This site on the ATP-cone domain-containing protein of a Candidatus Saccharibacteria bacterium poses a mixed chemical problem. Its helices and loops set hydrophobic side chains among charged ones and histidines, so a binder must cover greasy surface without leaving polar groups buried and unpaired.

The target sequence is: MNEPHVLKRKTGQPEKFDALKLHSSIVAACLAVRAHDGEAHITAERVCRHVLDWLTTKSEVTSADIRRIAATHLSNYHSEAGYMYEHHSLMV

The starting binder, a nanobody numbered sequentially along its chain, is: DVQLVESGGGLVQPGGSLRLSCAASESIAGIPALAWYRQGPGEQRELVAVIFGESYTYYADSVKGRFTISRDNAKNMVYLLMSNLRPEDTAVYYCNRDPDGPWGQGTQVTVSS

Predicted structure:
Amino acid sequence: MNEPHVLKRKTGQPEKFDALKLHSSIVAACLAVRAHDGEAHITAERVCRHVLDWLTTKSEVTSADIRRIAATHLSNYHSEAGYMYEHHSLMV
Amino acid sequence: DVQLVESGGGLVQPGGSLRLSCAASESIAGIPALAWYRQGPGEQRELVAVIFGESYTYYADSVKGRFTISRDNAKNMVYLLMSNLRPEDTAVYYCNRDPDGPWGQGTQVTVSS
């Protein structure tokens, strides 16, 4: 199966999906809510796995879709981190 | 800061195999994700493979089934085993832990008859 087509939320323009960038953004959200470094990295790996599995069923998504699914799974591990991750795009 | 140095590139015929190596200056045991990227002539750098933790891997569709990323924490090495190489795999390959950089020199892989 080809990689999903990812569209930027604001412009609708295509962008390449980068699994390492996704992982890094989740780590950052965990650290922002004071998770320990090791916990943040383990959590990010688990959330990335869920998002990657979800993506195998999709042909086209937006970056907002990816963030929403990631936030949902992150909330199962750290509700505050999940909230922060989901809502950072509204502020920055 | 951990330095990552790529090696093992070269000229190889289509259908051939090559193993790229990435030597780290410090222990990689605590690094949660390590990746290979590549940049072909006139192209943007693209993700090829990631290893998360010890064993969970992700591959770009263009290389899935042909490339294998691995890590050896005891040797502080990351590897990319490339098989069934195609001309479109020609690129400079980079090992990285941070997609915002810094980037190393890379190692050139050329697949040509």

All structures and binding effects here are computed estimates that only experiments could confirm.

At the start, the binder's CDR1 meets target His23 and His41, CDR2 spans the surface from Ala19 to Leu52, and CDR3 reaches Leu20 and Lys21. The framework adds a hydrogen bond from Tyr37 to target Asp18 and a salt bridge from Glu46 to target Lys16. Each variant carries replacements in the binder and is compared with the parent, the best design so far.

## Variant 1: positions 32 and 56

With Pro32 to Phe and Tyr56 to Ser, the binder is predicted to bind far less avidly. In the parent, Pro32 of CDR1 rests against target His23 and His41, and Tyr56 of CDR2 against Arg49 and Leu52. The variant cannot be placed reliably on the target. Added bulk at 32 or lost surface at 56 could each be responsible.

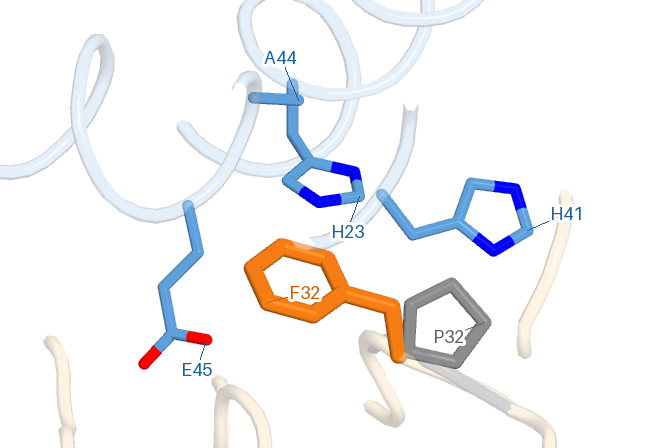
Pro32 to Phe, overlaid on the parent's pose near target His23 and His41, with the old side chain gray, the new one orange and target residues blue. Here and below, any dashes link polar atoms that lie close in one sampled model; some don't hold up in repeat predictions, and the text doesn't count them.

## Variant 2: positions 56 and 58

Edited by Tyr56 to Leu and Tyr58 to His, the binder is predicted to bind more strongly. Leu56 keeps target Arg49 and trades Leu52 for Glu45. His58 retains target Ala19 and Leu52 but gives up Phe17 and the hydrogen bond to Glu3, while binder Val50 leaves Leu20. Smaller side chains may let CDR2 settle more comfortably, although the contacts show no obvious gain. Both replacements are carried forward.

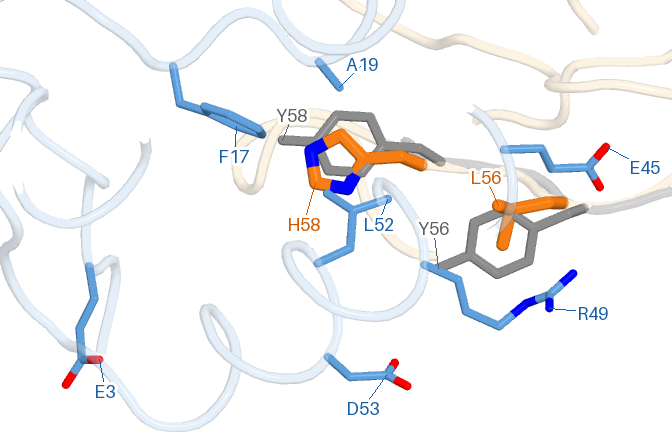
Tyr56 to Leu and Tyr58 to His, with target Glu3, Ala19, Glu45, Arg49 and Leu52.

## Variant 3: position 52

Phe52 to Trp, placed in the parent, shifts predicted binding unfavorably. Phe52 of CDR2 touches target Ala19, His23 and Glu45. Trp keeps these, adds Cys48 and Leu52, and hydrogen-bonds to His23, but binder Pro32 loses its own contact with that histidine. The larger ring may crowd its neighbors, so a longer list of contacts need not mean a better fit.

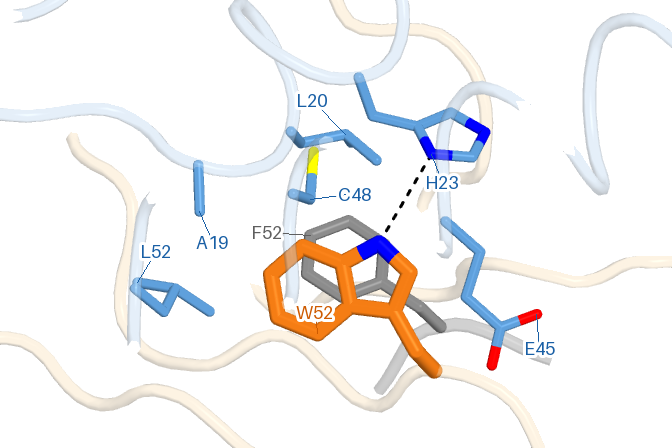
Phe52 to Trp among target Ala19, His23, Glu45, Cys48 and Leu52.

## Variant 4: position 98

The Asp98 to Phe variant's affinity is estimated to be far lower than the parent's. Asp98 of CDR3 only grazes target Leu20, and the variant has no dependable docked structure. So slight a contact does not explain the loss; the aspartate may instead support the loop's shape.

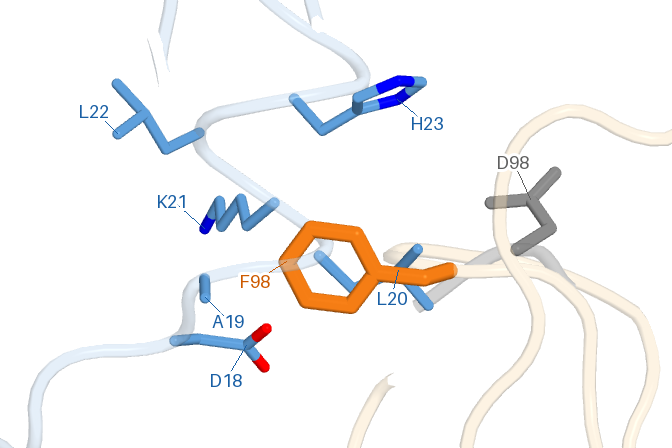
Asp98 to Phe, overlaid on the parent's pose near target Leu20 and Lys21.

## Variant 5: position 52

With Phe52 to Ile, the binder is predicted to bind more avidly. Ile keeps target His23 and Glu45 and exchanges Ala19 for Cys48. Its neighbors gain too: binder Val50 returns to target Leu20, and Leu56 reaches Cys48 and Leu52. A compact, branched side chain seems to let the whole loop lie closer to the target's helices. Ile52 joins the parent.

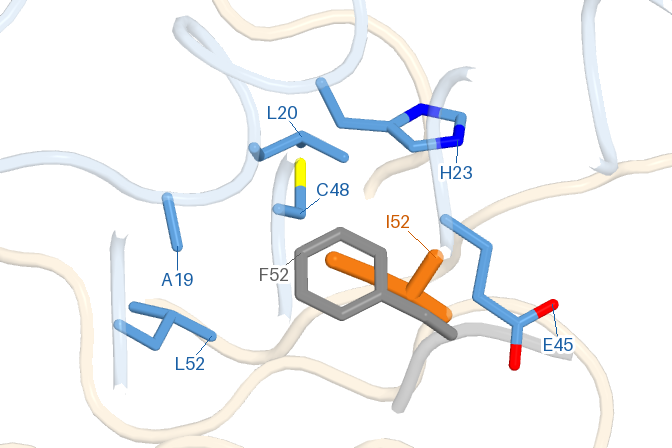
Phe52 to Ile among target Ala19, His23, Glu45 and Cys48.

## Variant 6: positions 52 and 96

Edited by Ile52 to Ser and Asn96 to Met, the binder is expected to bind much less strongly. No trustworthy binding mode emerges. Ser would remove most of the nonpolar surface facing target His23, Glu45 and Cys48, whereas Asn96 of CDR3 merely brushes Leu20. Ser52 is the likelier cause, though this pair cannot establish that.

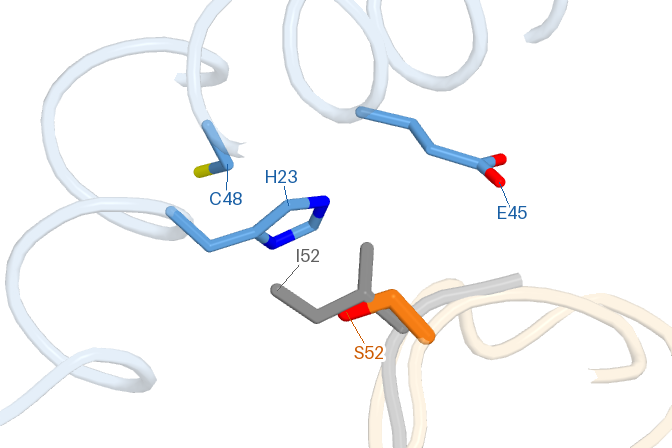
Ile52 to Ser, overlaid on the parent's pose beside target His23, Glu45 and Cys48.

## Variant 7: positions 52 and 58

Ile52 to Leu and His58 to Tyr together shift predicted binding unfavorably. The new leucine keeps target His23 and Cys48 but loses Glu45, and binder Leu56 slips off Cys48. Tyr58 adds target Met1 and Phe17, and binder Lys64 hydrogen-bonds to the Met1 backbone. These gains near the target's N-terminus apparently do not offset a looser fit around Cys48.

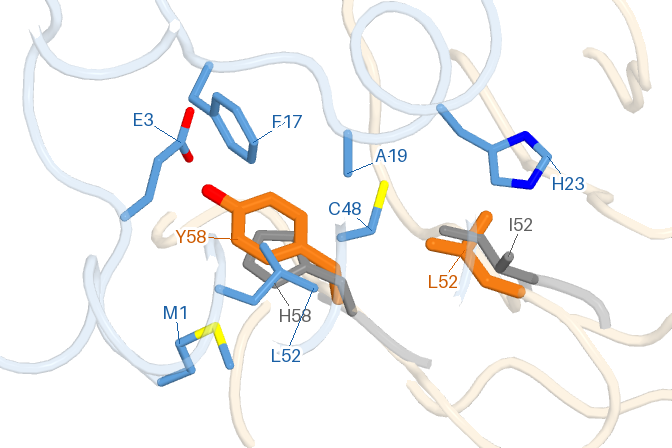
Ile52 to Leu and His58 to Tyr, with target Met1, Phe17, His23 and Cys48.

## Variant 8: positions 33 and 56

The affinity of the variant with Ala33 to Gly and Leu56 to Tyr is estimated to be far below the parent's. Its placement on the target is uncertain. Gly removes the methyl group that meets target His23 and may loosen CDR1, while Tyr puts a large ring where Leu fits against Cys48, Arg49 and Leu52. Either could matter.

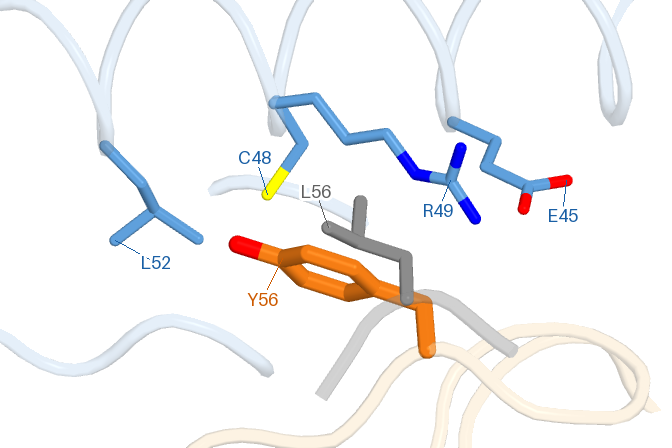
Leu56 to Tyr beside target Cys48, Arg49 and Leu52.

## Variant 9: positions 33 and 99

With Ala33 to Asp and Pro99 to Val, the binder is expected to bind far less avidly. No convincing complex forms in the model. Asp brings a charge into the close contact with target His23, and Val removes the rigid ring lying against Leu20 and Lys21. Burying a carboxylate could be costly, but the two effects are not separated.

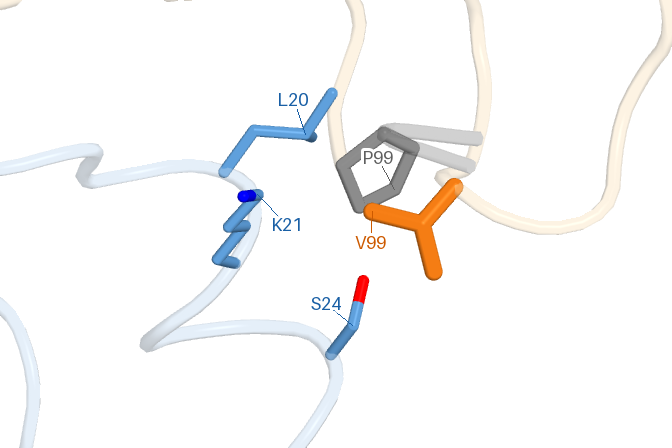
Pro99 to Val, overlaid on the parent's pose near target Leu20, Lys21 and Ser24.

## Variant 10: positions 32 and 52

Edited by Pro32 to Ser and Ile52 to Lys, the binder is predicted to bind much less strongly. It finds no reliable orientation. Both original residues offer nonpolar surface to target His23, and both replacements are polar. Lys might in principle pair with target Glu45, but nothing here suggests that this compensates.

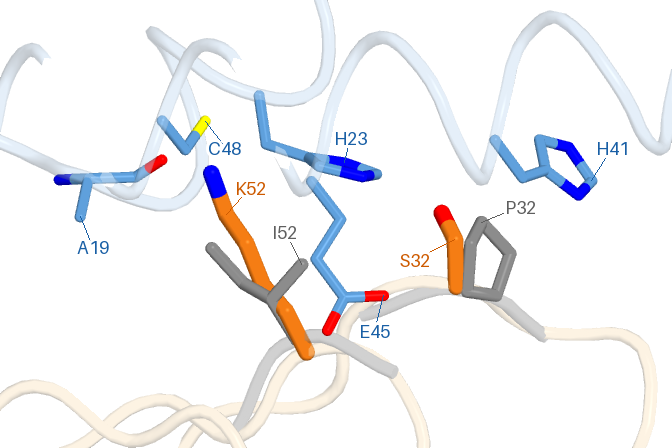
Pro32 to Ser and Ile52 to Lys, overlaid on the parent's pose around target His23, His41, Glu45 and Cys48.

## Variant 11: positions 58 and 97

His58 to Tyr and Arg97 to Met leave predicted binding about where it was. Tyr58 adds target Phe17 to Ala19 and Leu52, and Met97, like the arginine, only skims Leu20. Either ring seems acceptable at 58, which points to the leucine at binder position 52 as the likelier liability in variant 7. The parent is unchanged.

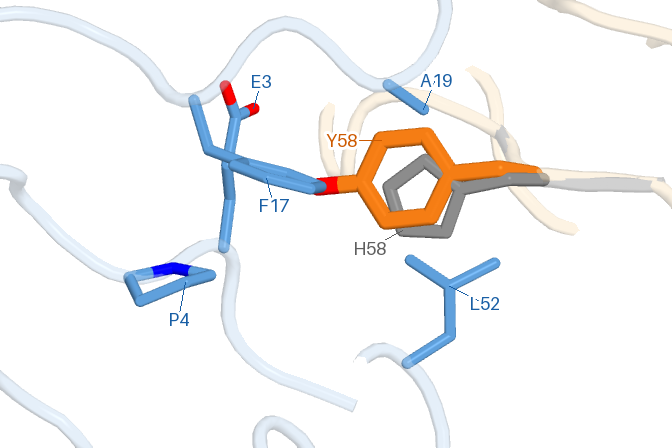
His58 to Tyr beside target Phe17, Ala19 and Leu52.

## Variant 12: position 99

The Pro99 to Gln variant's affinity is estimated to be close to the parent's. Pro sits against target Leu20 and Lys21, whereas Gln makes only glancing contact with them and Asp18. Proline thus appears dispensable, which shifts suspicion in variant 9 toward Asp33, although Val99 is untested alone. The parent keeps Pro99.

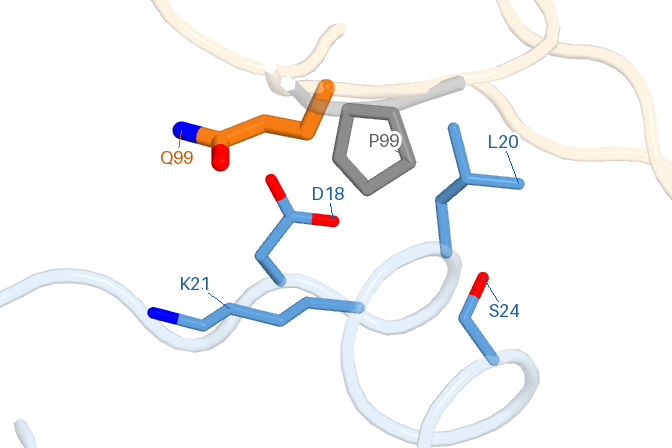
Pro99 to Gln near target Asp18, Leu20 and Lys21.

## Variant 13: positions 52 and 56

With Ile52 to Leu and Leu56 to Tyr, the binder is predicted to bind far less avidly. The model yields no settled arrangement. In the parent, both side chains meet target Cys48 and together cover the helix from Glu45 to Leu52. Changing the branching of one and enlarging the other probably spoils that shared fit.

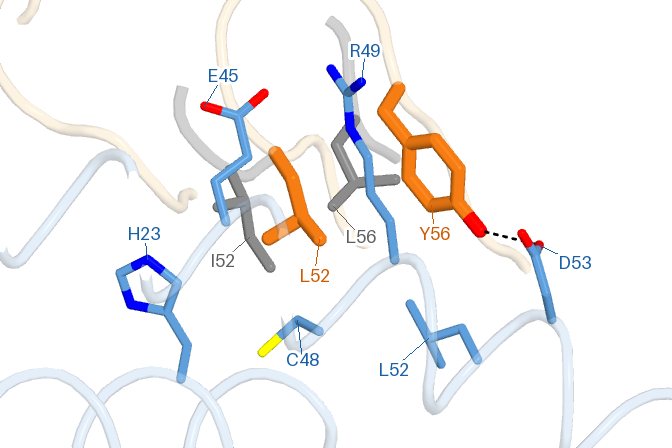
Ile52 to Leu and Leu56 to Tyr, with target His23, Cys48, Arg49 and Leu52.

## Variant 14: positions 52 and 56

Edited by Ile52 to Tyr and Leu56 to Val, the binder is expected to bind less strongly. It also docks differently. Tyr52 touches target Ala19, His23, Cys48 and Leu52, while Val56 leaves Cys48, Arg49 and Leu52 for Leu20. Like Trp in variant 3, Tyr hydrogen-bonds to target His23 without an overall benefit, perhaps because its bulk displaces the loop.

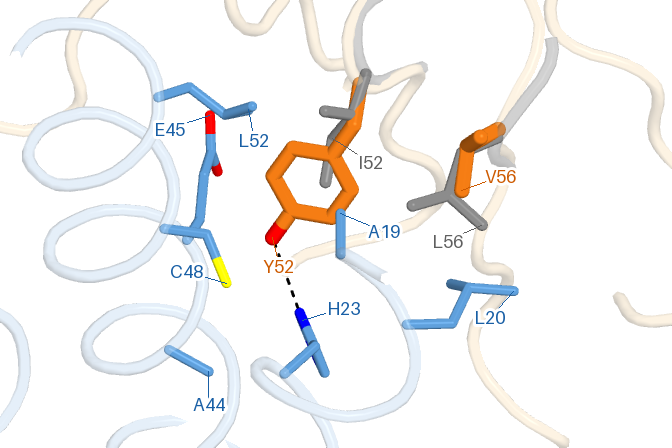
Ile52 to Tyr and Leu56 to Val, with the parent overlaid on the new pose, near target Leu20, His23, Cys48 and Leu52.

## Variant 15: positions 96 and 97

Asn96 to Met and Arg97 to Tyr shift predicted binding favorably. Both CDR3 positions only graze target Leu20, before and after. The gains lie elsewhere, as binder Ala35 meets Leu20 and Pro99 reaches Ser24. The effect may be indirect, through the seating of CDR3, and neither replacement can be credited alone. Both are carried forward, and the tolerance of Met96 here further implicates Ser52 in variant 6.

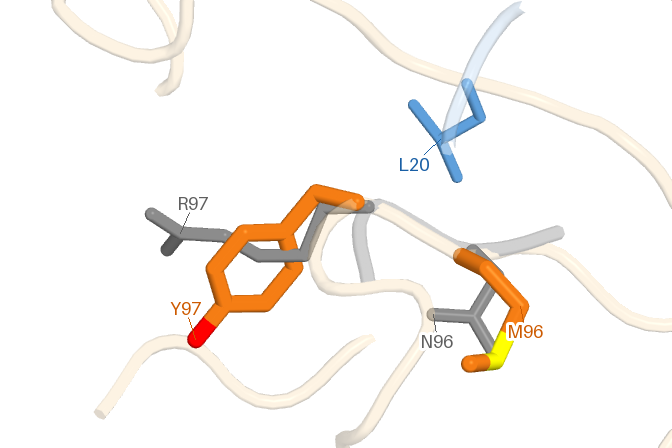
Asn96 to Met and Arg97 to Tyr near target Leu20.

## Variant 16: positions 56 and 58

The affinity of the variant with Leu56 to Tyr and His58 to Tyr is estimated to be far below the parent's. Tyr56 gains a hydrogen bond to target Asp53 but loses Cys48, and Tyr58 loses Ala19. Binder Val50 also leaves Leu20, and Asp61 leaves Asn2. Since Tyr58 is tolerated in variant 11, Tyr56 is the likelier cause, perhaps by propping CDR2 away from the surface.

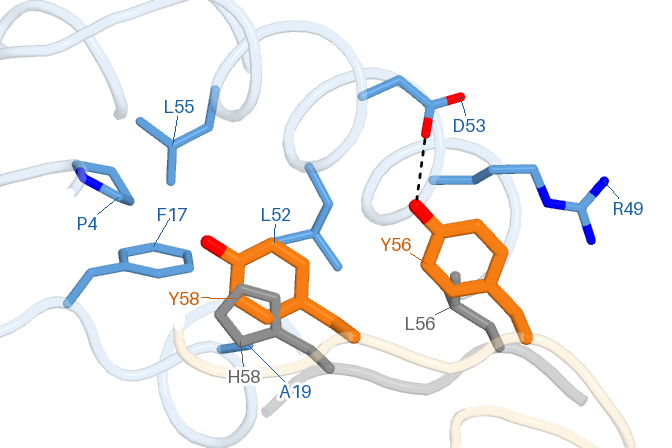
Leu56 to Tyr and His58 to Tyr, with target Phe17, Ala19, Arg49, Leu52 and Asp53.

## Variant 17: position 52

With Ile52 to Pro, the binder is expected to bind far less avidly. No credible docking remains. Proline is nonpolar, but it restricts the backbone, lacks an amide hydrogen and would reach less far toward target His23, Glu45 and Cys48. Hydrophobicity alone seems insufficient here.

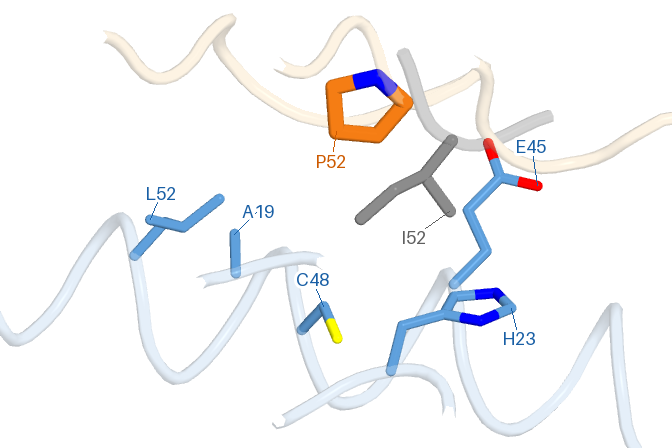
Ile52 to Pro near target His23, Glu45 and Cys48.

## Variant 18: position 100

Edited by Asp100 to Asn, the binder is predicted to bind about as strongly as before. Neither side chain at this CDR3 position makes lasting contact with the target, so the charge appears unimportant to the interface. The parent keeps Asp100.

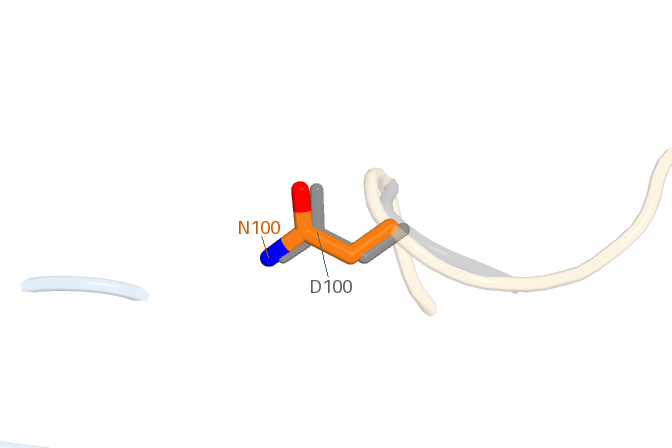
Asp100 to Asn, with no target residue close enough to be drawn.

## Variant 19: position 96

Met96 to Trp, placed in the parent, shifts predicted binding very unfavorably. Met only brushes target Leu20, yet with Trp the complex cannot be modelled with confidence. That light contact explains little; there may be room at the base of CDR3 for Asn or flexible Met but not for a rigid double ring.

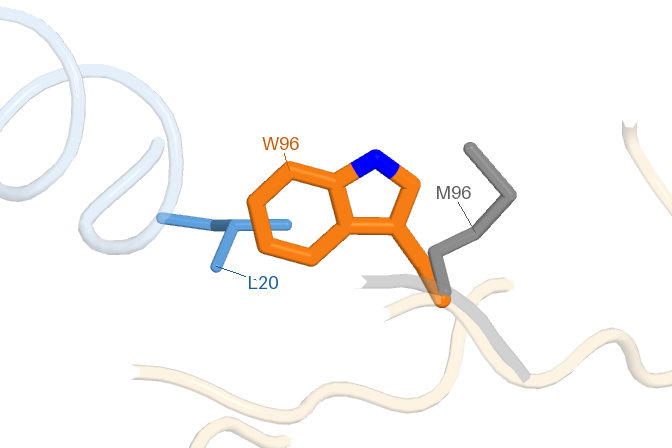
Met96 to Trp, overlaid on the parent's pose near target Leu20.

## What this target wants

The best design is variant 15, which differs from the start by Ile52, Leu56, His58, Met96 and Tyr97. It is predicted to bind far better than the starting nanobody, although its modelled interface is only moderately certain.

Its sequence is: DVQLVESGGGLVQPGGSLRLSCAASESIAGIPALAWYRQGPGEQRELVAVIIGESLTHYADSVKGRFTISRDNAKNMVYLLMSNLRPEDTAVYYCMYDPDGPWGQGTQVTVSS

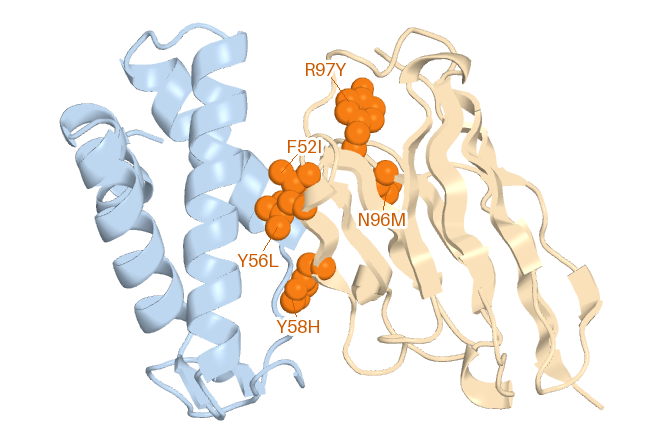
The final complex, with the target pale blue, the binder pale orange and the side chains that differ from the start as orange spheres.

The predictions favor a compact, nonpolar CDR2. Binder position 52 does best with Ile against target His23, Glu45 and Cys48, and position 56 with Leu against Cys48, Arg49 and Leu52. Position 58 appears to accept His or Tyr over target Phe17, Ala19 and Leu52. In CDR3, Met96 and Tyr97 are favored as a pair, while Gln at 99 and Asn at 100 make little difference.

Binder Ala35, Tyr37, Val50 and Pro99 gather around target Leu20, and the framework keeps its polar links from Tyr37, Glu46 and Asp61 to target Asp18, Lys16 and Glu3, though these links are never tested directly. Pro32 and Ala33 seem worth keeping beside target His23, with the caution that they are only ever changed alongside other residues.

The predictions disfavor large aromatics or proline at binder position 52, Trp at 96 and Phe at 98. On the evidence of paired replacements, they also disfavor polar residues or Leu at 52 and Tyr at 56. On this surface, a close fit across the loop appears to count for more than an extra hydrogen bond from a bulky side chain.